The target was shikimate kinase, with the sequence: MSSSSRSVPAAERSAAAGGDGSERIFLVGLMGSGKSTVGRALAARLGRPYLDNDALLQQRTGLDAPALADLGRAALHDQESRQLHALLDTPAPYVAGVAASIADNPDDLGRIVDAGRVVYLRATPRTLARRVGRGQGRPWLDGDLLSTLNEMFAARDDVYRRVGHVVDTDGREPHEIAAELARLVGAG

The starting minibinder was: MKTREEILKDELAVLWQEWFDKGLSKNEIMDEVRAFSKENGMRKSKVLKFRFAWEKENGVRLP

Predicted starting complex, target first:
């Protein structure tokens, strides 16, 4: 029996650097968008780790969320940027949720655009407010929360839309969204 | 004499206009950005910078 010399299929999708959607997937979006839930489901479907960048920030700094907030906006954003750079140094592959404030940092936004595939989990402010409220055990729509989310959406929606693949998530289950994204990434 | 980057910027200017005229969706435009980046070895972030500059110069916005 002669050894086969046929080594590799002609069509290869494992290009080393910067292949579309093959190595790193970054989820962006406002609070309540489901980055963690969709991210974990997607990571499981792809057989790769999910990196919770907010938890990693807390681990790196030794500060919990209230203590990070007490730093003030500029210092918090600096710490979030430093954590993003650490995330980018983490070996691929993975799925990661990225802090919403990345919309305010065009250099860091460009870095994730170049390092992997950016996916914007988009929802209306009313949907986001209801999702956040349910996670806090509040069955009613909080008007102050809704007003805050309207402001954040107005400031950031356009930025996210212009740099990533947009998934409109209103009325959709996380597993459905994860399945769609897994097909998108697997198709190349 | 134009650099390779300047040549690609000029090619993109034609493509942005064509995609605007065709009414491509936001995700279709991102697909084209990724394809252009892959085919020409230009960083996606640079392609997007050229998009934003073209939009500003022409007073339009792609979706």
């Amino acid at each position: 029996m002669s050894s086969s010399s046929r080594s590799v299929p002609a069509a290869e999708r494992s290009a080393a650097a910067g292949g579309d959607g093959s190595e790193r997937i970054f989820l962006v979006g406002l609070m309540g968008s489901g980055k963690s839930t969709v991210g974990r489901a997607l990571a499981a479907r792809l057989g790769r780790p999910y990196l919770d960048n907010d938890a990693l920030l807390q681990q790196r700094t030794g500060l919990d969320a209230p203590a990070l907030a007490d730093l003030g906006r500029a210092a918090l954003h600096d710490q979030e940027s430093r954590q993003l750079h650490a995330l980018l140094d983490t070996p691929a592959p993975y799925v990661a949720g990225v802090a919403a404030s990345i919309a305010d940092n065009p250099d860091d936004l460009g870095r994730i655009v170049d390092a992997g595939r950016v996916v914007y989990l988009r929802a209306t402010p009313r949907t986001l407010a209801r999702r956040v409220g349910r996670g806090q055990g509040r069955p009613w729509l909080d008007g102050d929360l809704l007003s805050t989310l309207n402001e954040m959406f107005a400031a950031r929606d356009d930025v996210y839309r212009r740099v990533g693949h947009v998934v409109d998530t209103d009325g959709r289950e996380p597993h459905e969204i994860a399945a769609e994204l897994a097909r998108l990434v697997g198709a190349g | 004499m134009k650099t390779r980057e300047e040549i690609l910027k000029d090619e993109l200017a034609v493509l942005w206009q064509e995609w605007f005229d065709k009414g491509l969706s936001k995700n279709e435009i991102m697909d084209e950005v990724r394809a252009f980046s892959k085919e020409n070895g230009m960083r996606k972030s640079k392609v997007l910078k050229f998009r934003f500059a073209w939009e500003k110069e022409n007073g339009v916005r792609l979706p």

All structures and binding effects described here were predicted by computation, and none was measured in a laboratory.

The first mutant changed the binder from R to K at position 34, an edit predicted to be harmful. In the binder's second helix, R34 had rested against target D20, close to the like-charged target R117. Lysine kept the positive charge, yet the binder could no longer be placed reliably, so charge alone seemed not to account for the result.

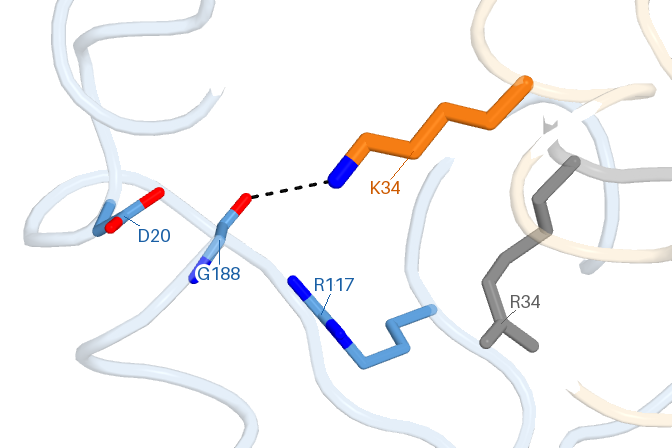
R to K at position 34 near target D20 and R117, with the old side chain gray, the new one orange and target residues blue. These views use one predicted model apiece and draw its polar contacts as dashes; the text follows the consensus of the predictions, so the two can differ.

With N to F at position 27, the modelled interaction got weaker. Binder N27 had lain against target H165 and hydrogen-bonded to the backbone of target V166. A phenyl ring cannot make that bond, which may be why no dependable binding arrangement emerged.

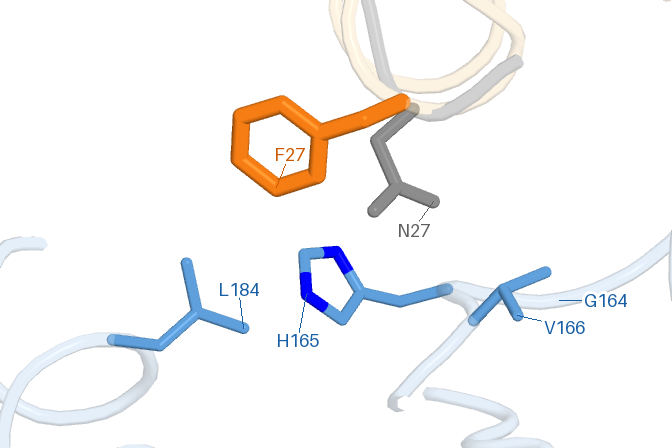
N to F at position 27, laid onto the earlier design's pose, beside target H165 and V166.

The edit K to Y at position 44 was predicted to be harmful. From the binder's third helix, K44 had touched target V113 and hydrogen-bonded to the backbones of V113 and G116. The mutant's placement was uncertain, but a rigid ring plausibly reached those backbone groups less well than lysine's flexible, amine-tipped chain.

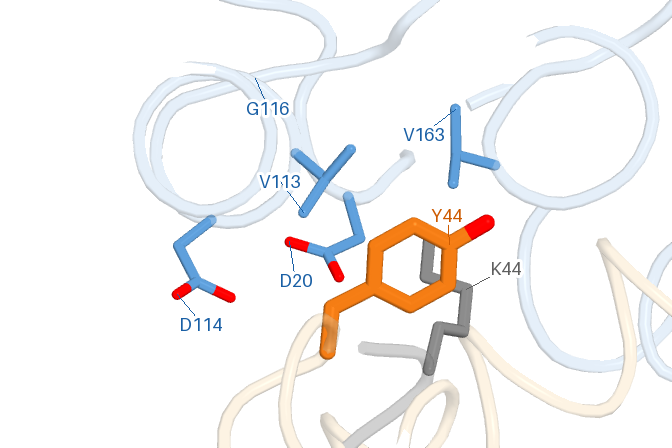
K to Y at position 44, with target V113, D114 and G116.

Pairing R to E at position 34 with R to G at position 61 was predicted to be harmless, leaving the interaction about the same. Binder E34 only grazed target R117, while G61 gave up both a salt bridge to target D158 and a like-charge approach to target R162. The binder shifted, moving its K26 from target V166 to R161 and its R51 away from target R162. Lost attraction and relieved repulsion may have cancelled out, and the edits were not kept.

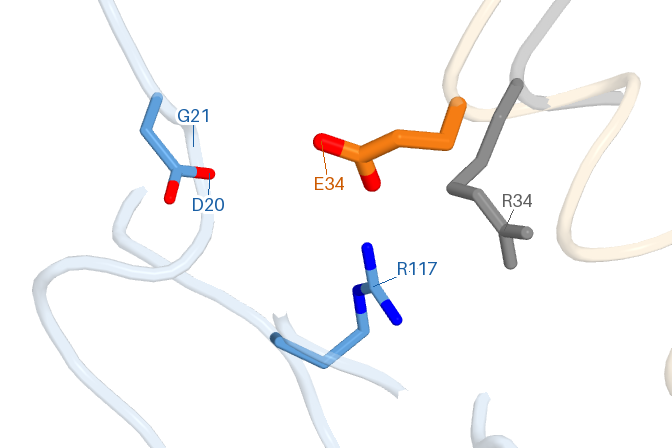
R to E at position 34, with target D20 and R117.

The next mutant combined K to M at position 26, N to S at position 27, R to Y at position 51 and E to D at position 55, and its modelled interaction was weaker. It had no trustworthy pose. The shorter side chains at 27 and 55 might have fallen short of the hydrogen bond to target V166 and the salt bridge to target R162, but no edit could be singled out.

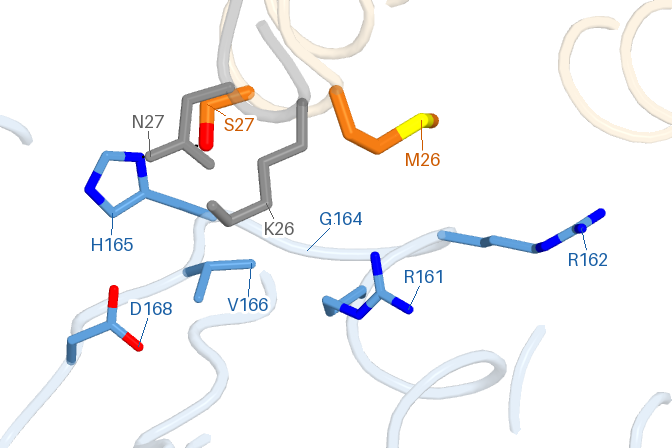
N to S at position 27 and K to M at position 26, near target R161, H165 and V166.

Together, K to Y at position 26, N to V at position 27, L to D at position 48 and F to Q at position 52 were predicted to be very harmful. Binder L48 had nestled against target V163, and binder F52 against target R162. Putting charged or polar groups in their place while removing the amide of N27 could have undermined both contacting helices, though the model settled on no clear arrangement.

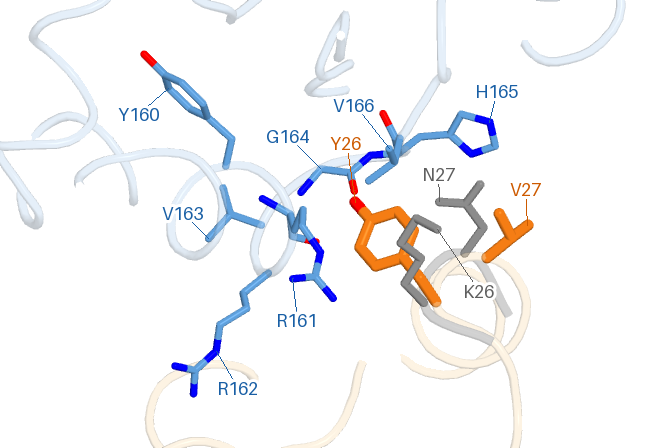
K to Y at position 26 and N to V at position 27, laid onto the earlier design's pose, near target R161, H165 and V166.

A mutant carrying K to P at position 26, K to Y at position 44, S to A at position 45 and R to K at position 61 weakened the modelled interaction. Its placement was unreliable, and it included the tyrosine already unfavorable alone. In addition, alanine lacked the hydroxyl through which binder S45 had bonded to target D114.

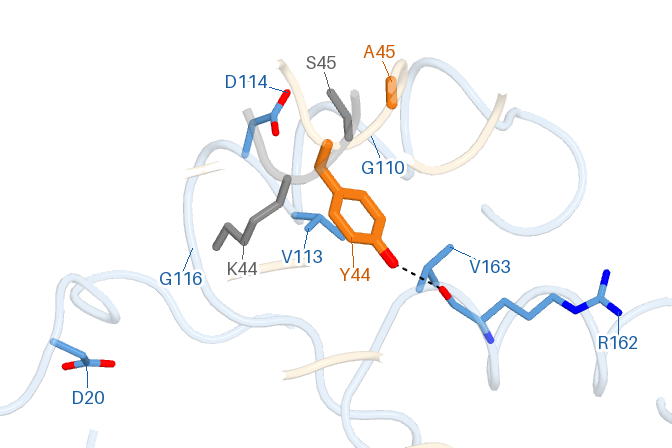
K to Y at position 44 and S to A at position 45, with target G110, V113, D114 and G116.

The set of M to Y at position 30, R to D at position 34, K to M at position 44 and E to K at position 55 was predicted to be harmful. No convincing pose showed why. Possible costs included disturbing the contact of binder M30 with target V163, losing the amine of binder K44, and setting a positive charge opposite target R162.

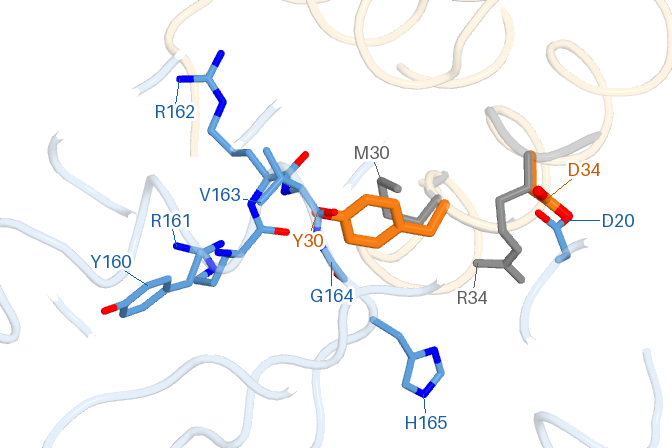
M to Y at position 30 and R to D at position 34, laid onto the earlier design's pose, with target D20 and V163.

When N to S at position 27 accompanied R to N at position 34, the modelled interaction grew weaker. The original residues had met target H165, V166 and D20, whereas their replacements could not be located with confidence. The starting sequence remained the best design so far.

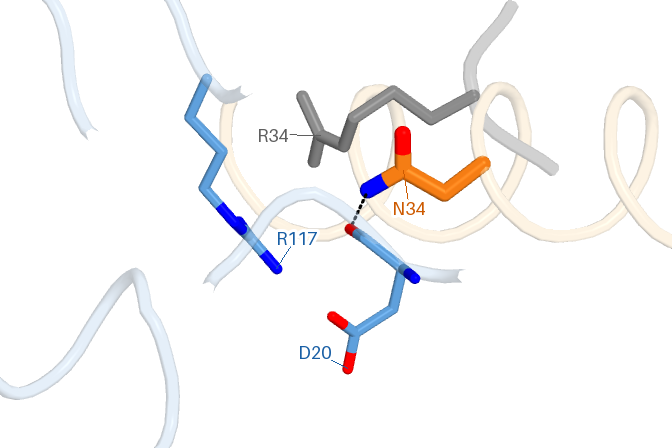
R to N at position 34, with target D20 and R117.

A single edit, R to L at position 43, was predicted to be helpful. This binder loop residue leaned on target D114 both before and after, so the contacts did not explain the gain. Leucine may have steadied the loop leading into binder K44 and S45. It was carried forward.

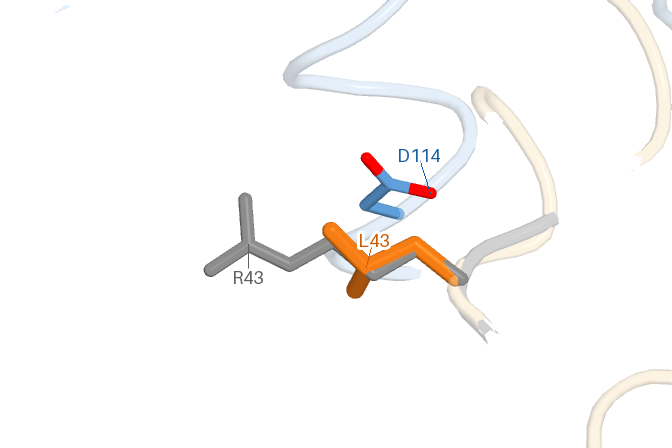
R to L at position 43, beside target D114.

On that background, R to N at position 34 with L to I at position 43 made the modelled interaction much weaker. In the best design so far, R34 formed a salt bridge with target D20 and L43 touched target D114, but the mutant had no well-defined pose. Asparagine cannot form a salt bridge, and isoleucine's branch near the backbone might have strained the loop. Their shares of the loss could not be separated.

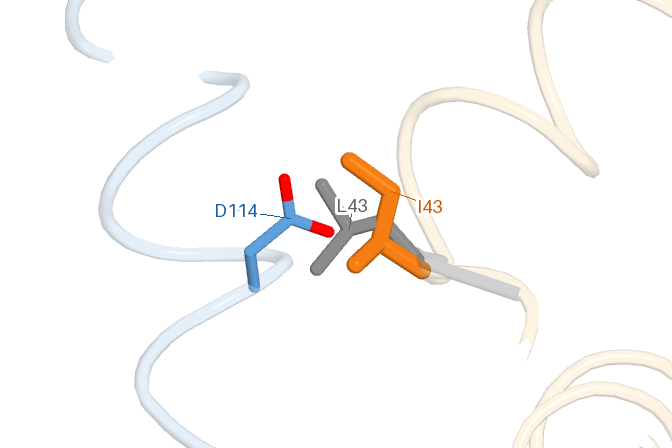
L to I at position 43, beside target D114.

Combining E to A at position 11 with K to S at position 26 made the modelled interaction much stronger. Binder K26 had lain against target R161 and V166, whereas S26 hydrogen-bonded to the backbone of R161. Removing a positive charge beside that arginine may also have helped. Position 11, in the binder's first helix, had no lasting target contact in either form, but an indirect contribution remained possible. Both edits were kept.

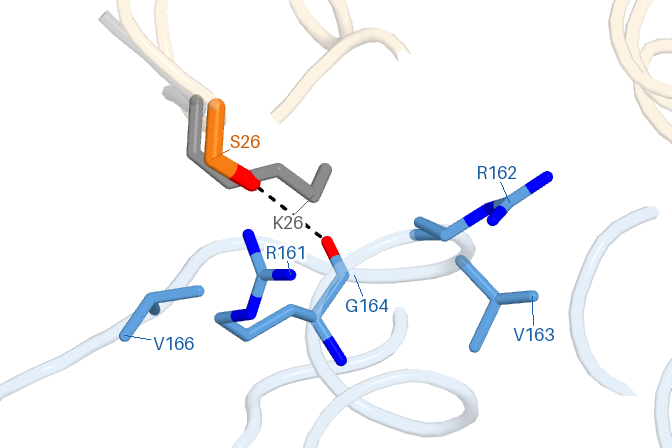
K to S at position 26, with target R161 and V166.

The mutant with W to F at position 16, F to K at position 20, S to T at position 25 and E to K at position 39 gave a stronger modelled interaction. None of these binder residues consistently touched the target before or after, and the bond from binder S26 to target R161 disappeared. The contacts therefore left the gain unexplained. All four edits passed into the best design so far.

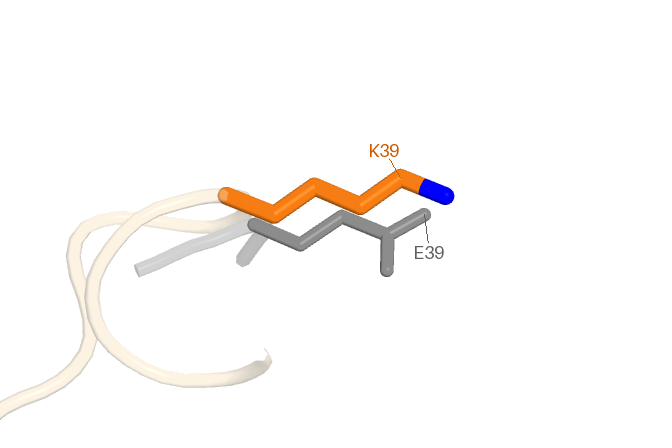
E to K at position 39, with no target residue close enough to be drawn.

Introducing L to Y at position 48 and R to W at position 51 was predicted to be harmful. Binder Y48 reached target V113 as well as V163, and W51 replaced a like-charge approach to target R162 with direct packing. Binder M30 and R61 also settled against that arginine. The added contacts may have come at the cost of a poorer fit for the bulky rings, and the pair was dropped.

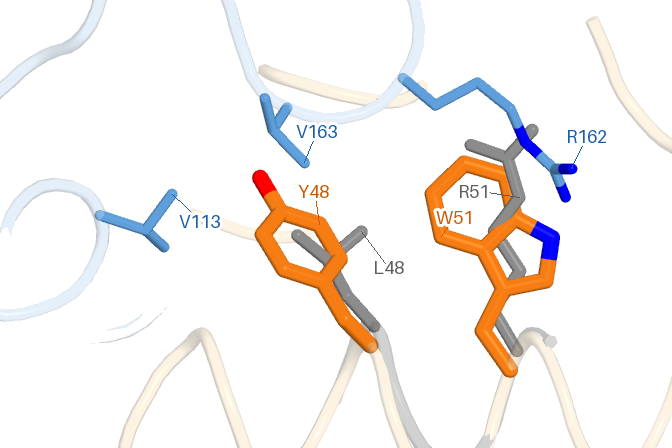
L to Y at position 48 and R to W at position 51, with target V113, R162 and V163.

After L to Y at position 43 and S to R at position 45, the modelled interaction got weaker. Binder Y43 added a contact with target A16, and R45 formed salt bridges with target E12 and D114. However, the serine hydroxyl's bond to D114 was gone, and the new arginine sat close to the like-charged target R111. Exposed salt bridges often contribute little and may not have repaid these costs. Neither edit was kept.

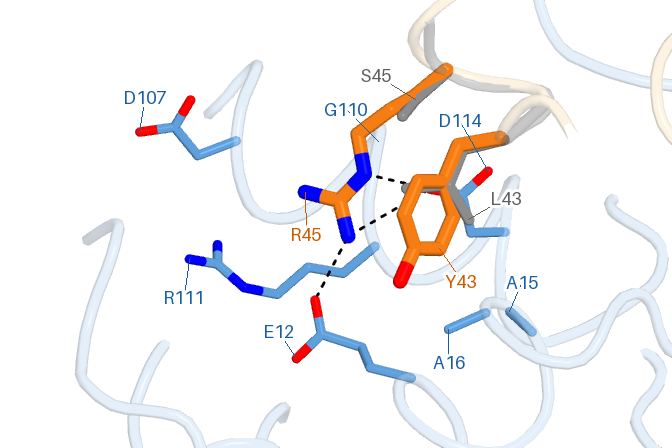
S to R at position 45 and L to Y at position 43, with target E12, A16, R111 and D114.

On its own, L to W at position 48 was predicted to be harmful. Like tyrosine, tryptophan touched target V113 in addition to leucine's partner, V163. The result suggested that this small hydrophobic patch suited a medium aliphatic side chain better than a large ring.

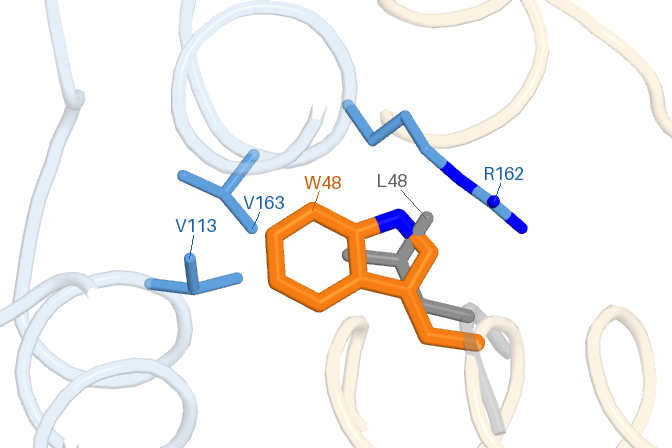
L to W at position 48, with target V113, R162 and V163.

The best design overall carried A11, F16, K20, T25, S26, K39 and L43, and its modelled interaction was much stronger than that of the start, with a confidently predicted interface. Its sequence was: MKTREEILKDALAVLFQEWKDKGLTSNEIMDEVRAFSKKNGMLKSKVLKFRFAWEKENGVRLP

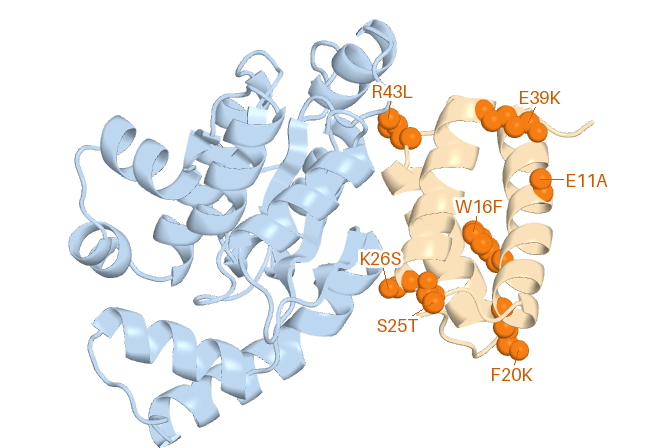
The whole final complex, with the target pale blue, the binder pale orange and side chains that differ from the start as orange spheres.

For this target, the predictions favored a binder that satisfied exposed backbone with polar side chains: asparagine at position 27 for target V166, and lysine at 44 for target V113 and G116. They favored leucine at 43 beside target D114, and retained a small hydroxyl at 45 to bond with that aspartate. Moderate hydrophobic side chains, binder M30 and L48, covered target V163. Binder F52 and E55 met target R162 and binder R61 paired with target D158, although these positions were never edited alone. Arginine was preferred to lysine at 34, and serine at 26 was favored in company with alanine at 11.

The predictions argued against aromatic rings at binder positions 27, 44 and 48 and, less certainly because the edits came in groups, against aspartate at 48, arginine at 45 and asparagine at 34. They rewarded preserving the existing hydrogen bonds of positions 27, 44 and 45 over adding contacts with larger side chains.